# Mutating a nanobody against a phage replisome organizer

Our target is the phage replisome organizer protein from Lactococcus lactis subsp. cremoris: MEKEKKTETEELFSNYFSIFTNLSKKNLSRRAMALQVFITLSYEQKERSVIGANNYVEYYKSKNPGDNEAKFSINAYEFLSNMMFEEYQQKVKVKKETLGGLI

Our starting binder is this nanobody: QVQLQESGGGLVQAGGSLRLSCAASGNVTSDDDMGWYRQAPGKEREFVAGISVDGTVYADSVKGRFTISRDNAKNTVYLQMNSLKPEDTAVYYCAAILVDTDERYWGQGTQVTVSS

Co-folded model of the target and the binder:
Amino acid sequence: MEKEKKTETEELFSNYFSIFTNLSKKNLSRRAMALQVFITLSYEQKERSVIGANNYVEYYKSKNPGDNEAKFSINAYEFLSNMMFEEYQQKVKVKKETLGGLI
Amino acid sequence: QVQLQESGGGLVQAGGSLRLSCAASGNVTSDDDMGWYRQAPGKEREFVAGISVDGTVYADSVKGRFTISRDNAKNTVYLQMNSLKPEDTAVYYCAAILVDTDERYWGQGTQVTVSS
Repeated sequence: MEKEKKTETEELFSNYFSIFTNLSKKNLSRRAMALQVFITLSYEQKERSVIGANNYVEYYKSKNPGDNEAKFSINAYEFLSNMMFEEYQQKVKVKKETLGGLI
Repeated sequence: QVQLQESGGGLVQAGGSLRLSCAASGNVTSDDDMGWYRQAPGKEREFVAGISVDGTVYADSVKGRFTISRDNAKNTVYLQMNSLKPEDTAVYYCAAILVDTDERYWGQGTQVTVSS
């Protein structure tokens, strides 16, 4: 499929944004700003942003379990505008510091 | 608006200590969140320690070695770094996060280099 449909972009953004709102409700106020950056991304970058978001959230929670509200996490707008998703294309290994580590 | 000035970085041998300071000016109050992040060459900026009205939070990698504190009278946050390791080498950035807006402001960073 060579052409990008608006529905596919909306679905990718919905997935992207829900990952961040599930991490922290602080992201709710950032929806419009994040969308404005998201629509400027290439289709490949949009897909990579979803992958990156999932890996970032998993990484953040594993490294910072005491931050229950994820107050100090990078928000959905910053993650896109700084192209941070490119650094999270691979799953980050979870250390086994407690009972039962995650992979 | 908000300006953040870090200081206290430098070169130190492994096992040593450093104390970073971050003076905030502008629209930052003691109710806002403040924190330290770091970025090693070729890596993304990662969270180190944070302080809010609810208490302190530390990344697992620094827990027990680093202590964050705040002097509300000076609007300044500190990071006491003990038992430093070469993997702590990075540019350390102070951030202020306004509670009402989640606006984040960054300092210019201060270099910490830990030699083996």

The site centers on a target loop carrying Lys71, Phe72 and Asn75, with Lys26, Arg30 and Glu78 on helices. The binder's Asp33, Tyr37, Phe47 and Ile97 gather around that phenylalanine, while its CDR3 reaches the helices. Numbering is sequential along each chain, with no antibody scheme.

Nothing here is measured: the structures are predictions, and every effect on binding is judged from a model's assessment of the interface. We compare each variant with the reference, the best design so far.

## Asp102→Pro

With Asp102→Pro in CDR3, the modelled interface deteriorates sharply. The aspartate rests against the target's Lys26 and hydrogen-bonds to Asn75 and, through a backbone bond, Arg30. The variant has no reliable pose, probably because proline removes the carboxylate and constrains the loop. We keep aspartate.

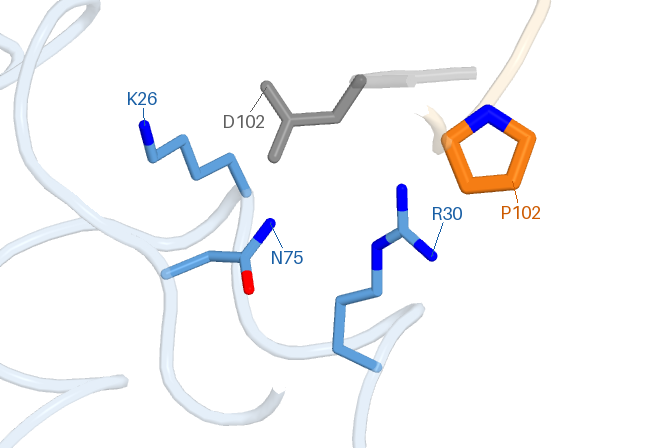
Asp102→Pro on the reference pose near Lys26, Arg30 and Asn75, with the old side chain gray, the new orange and target residues blue. Throughout, dashed lines are the polar contacts of just the one model drawn; the text counts only contacts that most of the models share.

## Ile51→Val

Ile51→Val in CDR2 improves the modelled interface and gives us a new reference. Both side chains only graze the target's Phe72, so the contacts don't explain the gain. Valine keeps the branched, hydrophobic character with one carbon fewer.

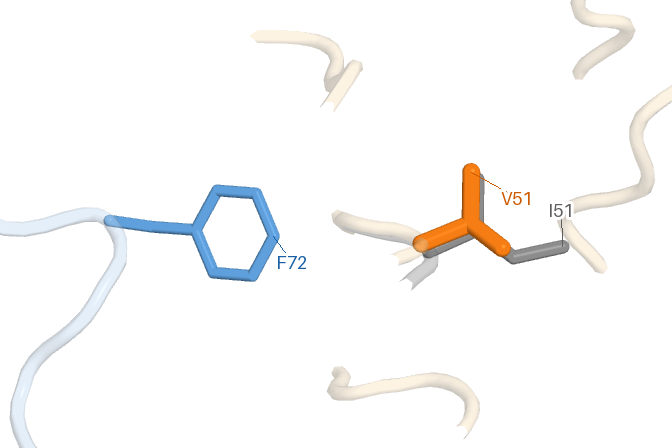
Ile51→Val beside the target's Phe72.

## Asp33→Lys and Glu103→Asn

We pair Asp33→Lys in CDR1 with Glu103→Asn in CDR3, and the modelled interface improves. Lys33 keeps the contact with the target's Phe72 and adds a hydrogen bond to the Lys71 backbone, despite lying near the positive Lys26. Position 103 trades a faint contact with Arg30 for one with Glu78, and the binder's Asp102 now sits near that same acid. We cannot divide the credit, and both mutations go forward.

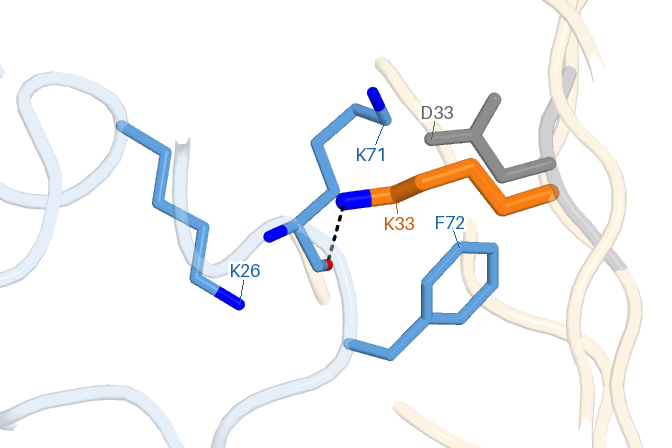
Asp33→Lys with the target's Lys26, Lys71 and Phe72.

## Asp31→Thr

Asp31→Thr in CDR1 leaves the modelled interface essentially unchanged. Neither residue makes a lasting contact with the target, which may be why losing the charge matters so little. The reference keeps Asp31.

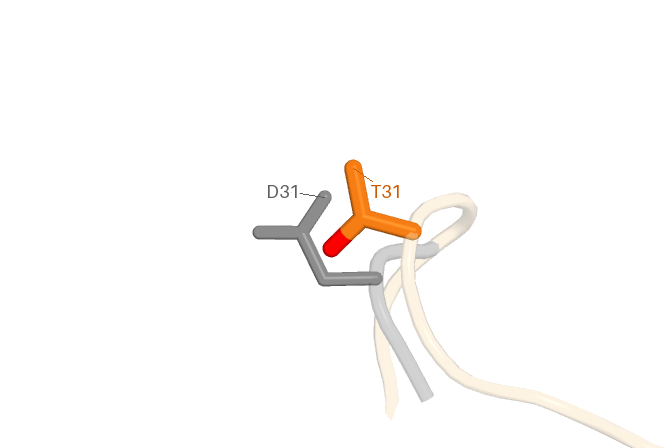
Asp31→Thr, with no target residue close enough to draw.

## Asp100→Thr and Thr101→Arg

Under Asp100→Thr and Thr101→Arg together, the modelled interface deteriorates badly. Both original CDR3 residues make backbone hydrogen bonds with the target's Arg30, whereas the variant cannot be placed with confidence. Removing an acid and adding a base beside an arginine may be unfavorable, though we cannot blame either mutation alone. Both are dropped.

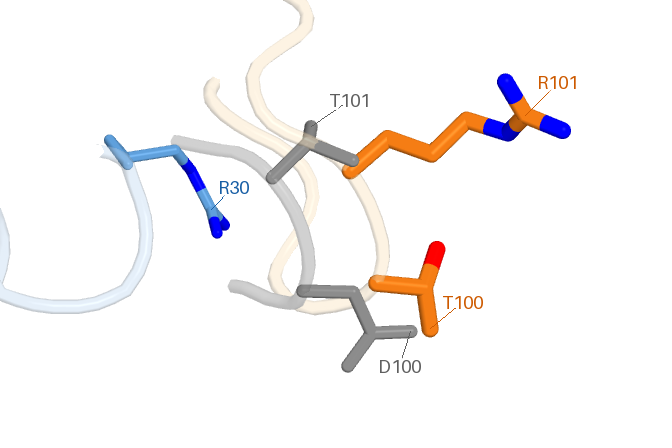
Asp100→Thr and Thr101→Arg on the reference pose, near the target's Arg30.

## Val51→Pro

The modelled interface deteriorates greatly with Val51→Pro. Valine only brushes the target's Phe72, yet with proline no dependable pose emerges. Isoleucine and valine both suit an extended backbone, while proline lacks the amide hydrogen, so the damage may lie in CDR2's own shape. Valine stays.

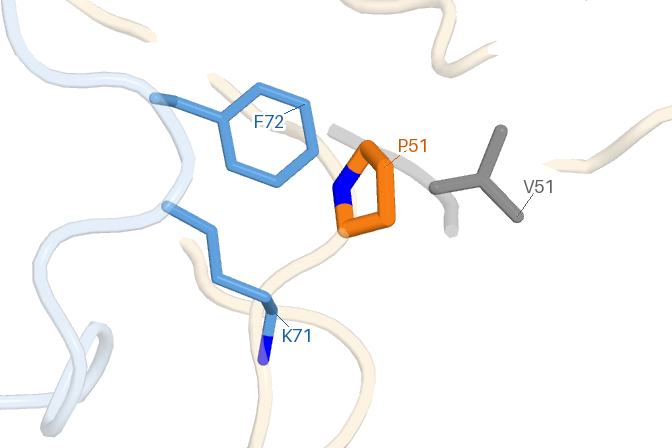
Val51→Pro on the reference pose, near the target's Lys71 and Phe72.

## Ser52→Asp and Asp100→Arg

Combining Ser52→Asp in CDR2 with Asp100→Arg in CDR3 makes the modelled interface deteriorate steeply. The binder adopts a different pose. Position 52 loses its light contact with the target's Lys71 and Phe72, and position 100 exchanges its backbone bond with Arg30 for glancing contacts with Asn82 and Met84. Arg30 may prefer an acidic neighbor, but Asp100 never changes alone. We keep neither mutation.

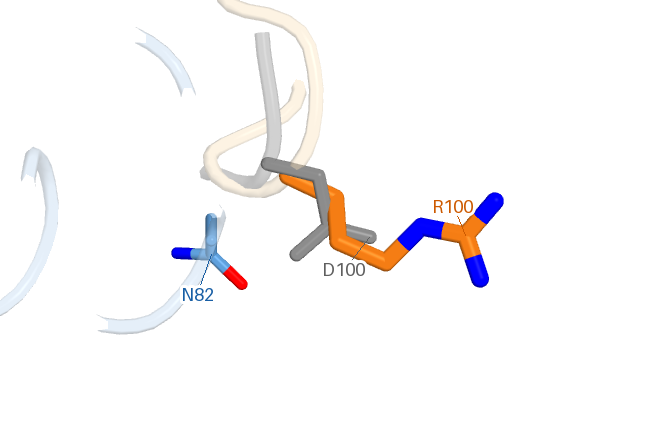
Asp100→Arg near the target's Asn82, with the earlier binder laid onto the new pose.

## Asp102→Ser and Asn103→Tyr

With Asp102→Ser and Asn103→Tyr in CDR3, the modelled interface deteriorates severely. In this reference, Asp102 forms a salt bridge with the target's Lys26 and hydrogen-bonds to Asn75, while Asn103 just reaches Glu78. The variant's placement is uncertain. Serine cannot form that bridge and tyrosine adds bulk, so either could be responsible, and we discard both.

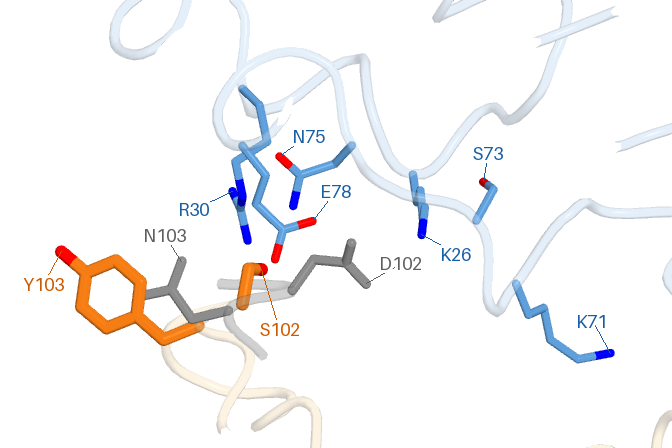
Asp102→Ser and Asn103→Tyr on the reference pose, near target residues including Lys26, Asn75 and Glu78.

## Gly50→Asp

Gly50→Asp, at the start of CDR2, brings a large deterioration in the modelled interface. Glycine sits in slight contact with the target's Phe72, and with aspartate the model finds no convincing pose. A charged side chain plausibly crowds the space beside the aromatic ring. Glycine remains.

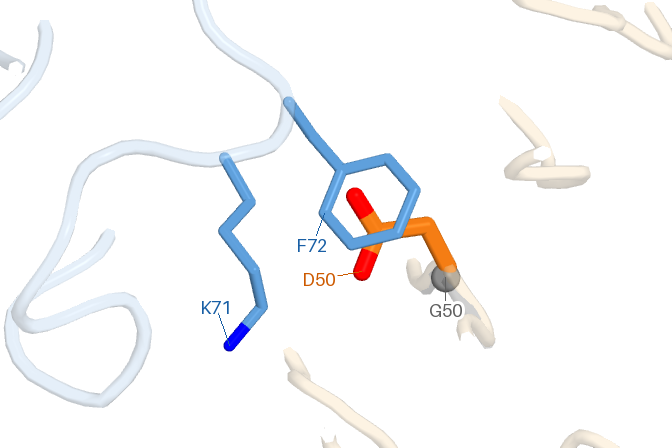
Gly50→Asp on the reference pose, near the target's Lys71 and Phe72.

## Asp54→Glu and Arg104→Asp

When Asp54→Glu in CDR2 accompanies Arg104→Asp in CDR3, the modelled interface deteriorates drastically. Here Asp54 only skims the target's Lys71. Arg104 hydrogen-bonds to the backbone of Phe72 and Ser73, lies against Ile74 and forms a salt bridge with Glu78. The variant has no trustworthy pose. Putting an acid opposite Glu78 is the likelier cause, although the pair cannot prove it. The reference stands.

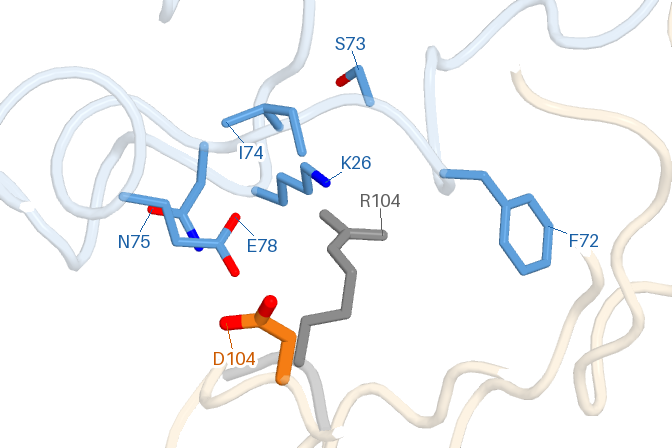
Arg104→Asp on the reference pose, near target residues including Phe72, Ser73, Ile74 and Glu78.

## Asp102→Asn

Asp102→Asn makes the modelled interface deteriorate heavily. Asparagine has nearly the same shape and could still hydrogen-bond to the target's Asn75, yet no secure pose results. Like proline and serine, it cannot form the salt bridge with Lys26, which suggests that the charge matters, even with Glu78 nearby. We retain aspartate.

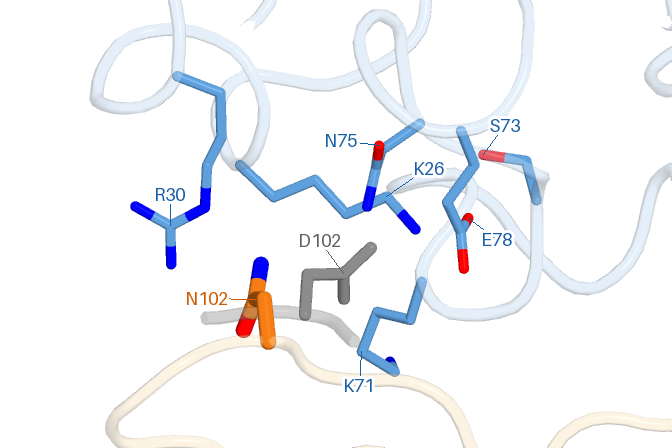
Asp102→Asn on the reference pose, near target residues including Lys26, Asn75 and Glu78.

## Ile97→Leu

For Ile97→Leu in CDR3, the deterioration of the modelled interface is large. Isoleucine presses against the target's Phe72, while the leucine variant cannot be docked reliably. The two are isomers that branch at different carbons, so shape seems to count beyond hydrophobicity. Isoleucine stays.

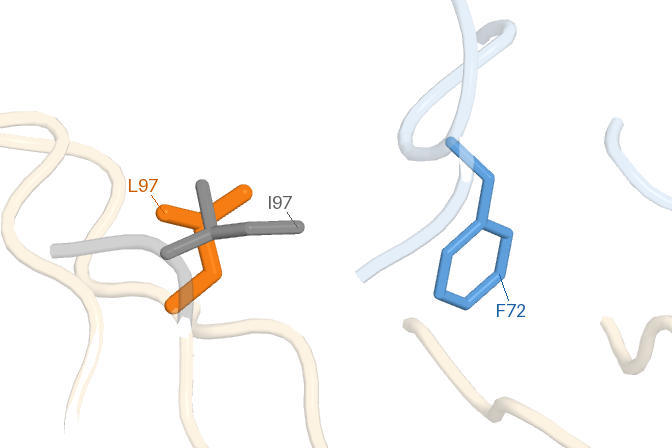
Ile97→Leu beside the target's Phe72.

## Leu98→Pro

The modelled interface improves with Leu98→Pro in CDR3. Neither residue holds a consistent contact with the target, but farther along the loop, Asn103 gains a hydrogen bond to the target's Asn75 and settles against Tyr77. Proline may steady CDR3 in a shape that presents this asparagine well. This variant becomes the reference.

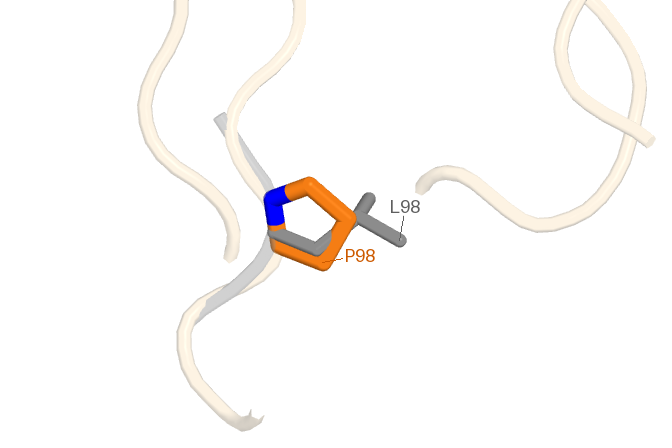
Leu98→Pro, with no target residue within drawing distance.

## Asn103→Ala

Asn103→Ala causes the modelled interface to deteriorate dramatically. Asparagine now bonds to the target's Asn75 and lies against Tyr77 and Glu78, and with alanine the pose becomes uncertain. A methyl group has neither that reach nor any hydrogen-bonding ability, so this loop appears to need a polar side chain here. We keep Asn103.

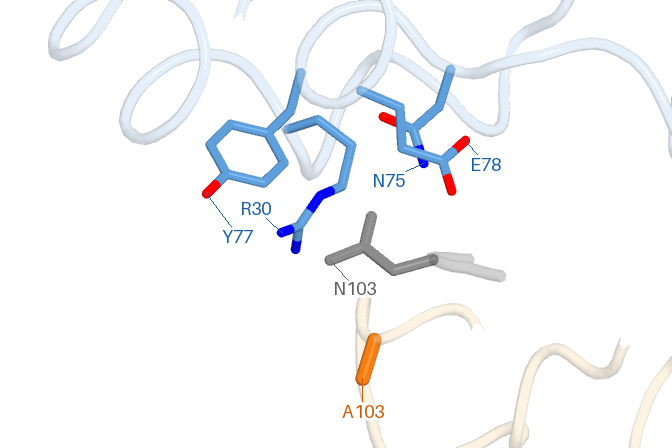
Asn103→Ala on the reference pose, near the target's Arg30, Asn75, Tyr77 and Glu78.

## Arg104→Trp

With Arg104→Trp, the modelled interface deteriorates strongly, and no credible pose remains. Tryptophan might cover the target's Ile74, but, like aspartate, it cannot reproduce arginine's salt bridge with Glu78 together with its bonds to the Phe72 and Ser73 backbone. That network apparently outweighs arginine's closeness to the positive Lys26. Arginine is retained.

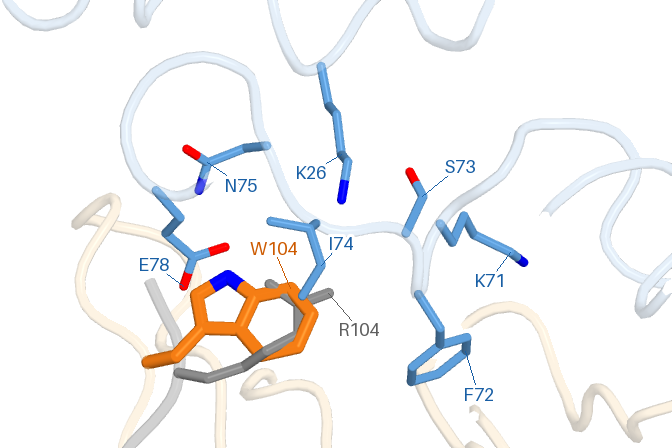
Arg104→Trp on the reference pose, near target residues including Phe72, Ser73, Ile74 and Glu78.

## Lys33→Met

Lys33→Met in CDR1 leads to a major deterioration of the modelled interface. Lysine leans on the target's Phe72 and bonds to the Lys71 backbone, whereas the methionine variant has no well-defined pose. Methionine offers similar length without a charged tip. Since the starting aspartate also supports a pose, polarity may matter here. Lysine stays.

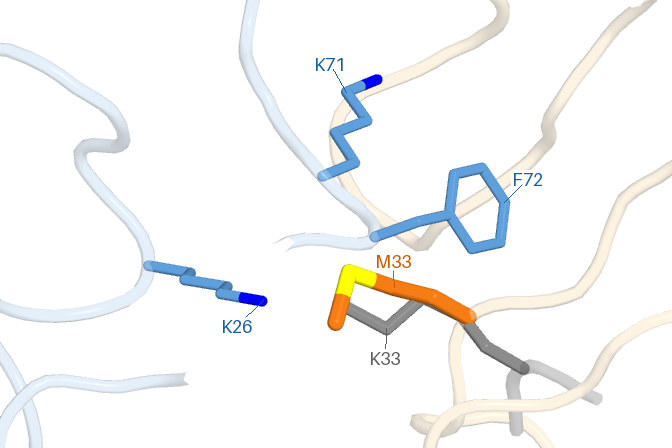
Lys33→Met with the target's Lys26, Lys71 and Phe72.

## The resulting design

The best design carries Asp33→Lys, Ile51→Val, Leu98→Pro and Glu103→Asn. Its modelled interface is confidently predicted and greatly improved over the start.

Its sequence is: QVQLQESGGGLVQAGGSLRLSCAASGNVTSDDKMGWYRQAPGKEREFVAGVSVDGTVYADSVKGRFTISRDNAKNTVYLQMNSLKPEDTAVYYCAAIPVDTDNRYWGQGTQVTVSS

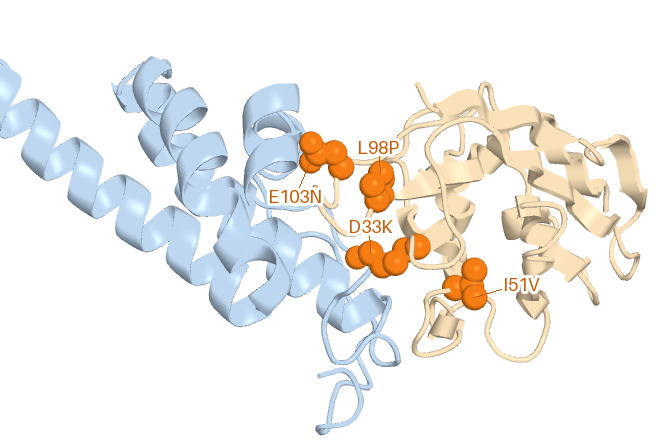
The whole final complex, with the target pale blue, the binder pale orange and side chains that differ from the start as orange spheres.

## What this target wants

The predictions favor a close fit around the target's Phe72, built from the binder's Lys33, Tyr37, Phe47, Val57 and Ile97. They prefer isoleucine's branching at 97, glycine at 50, valine at 51 and a polar tip at 33. Toward the edges, the binder's Asp54 pairs with Lys71, Asp60 bonds to the Lys63 backbone and Glu44 meets Glu87 and Tyr88, though no variant isolates these contacts.

In CDR3, the predictions favor an acid at 102 for the target's Lys26, an amide at 103 for Asn75 and arginine at 104 for Glu78 and the loop backbone. Proline suits position 98, which makes no steady contact itself.

They disfavor proline at 51 or 102, neutralizing Asp102, hydrophobic replacements at 33, 103 or 104 and, less certainly, added positive charge near the target's Arg30. Even a conservative swap can cost the predicted pose when it alters the charge or shape this site appears to depend on.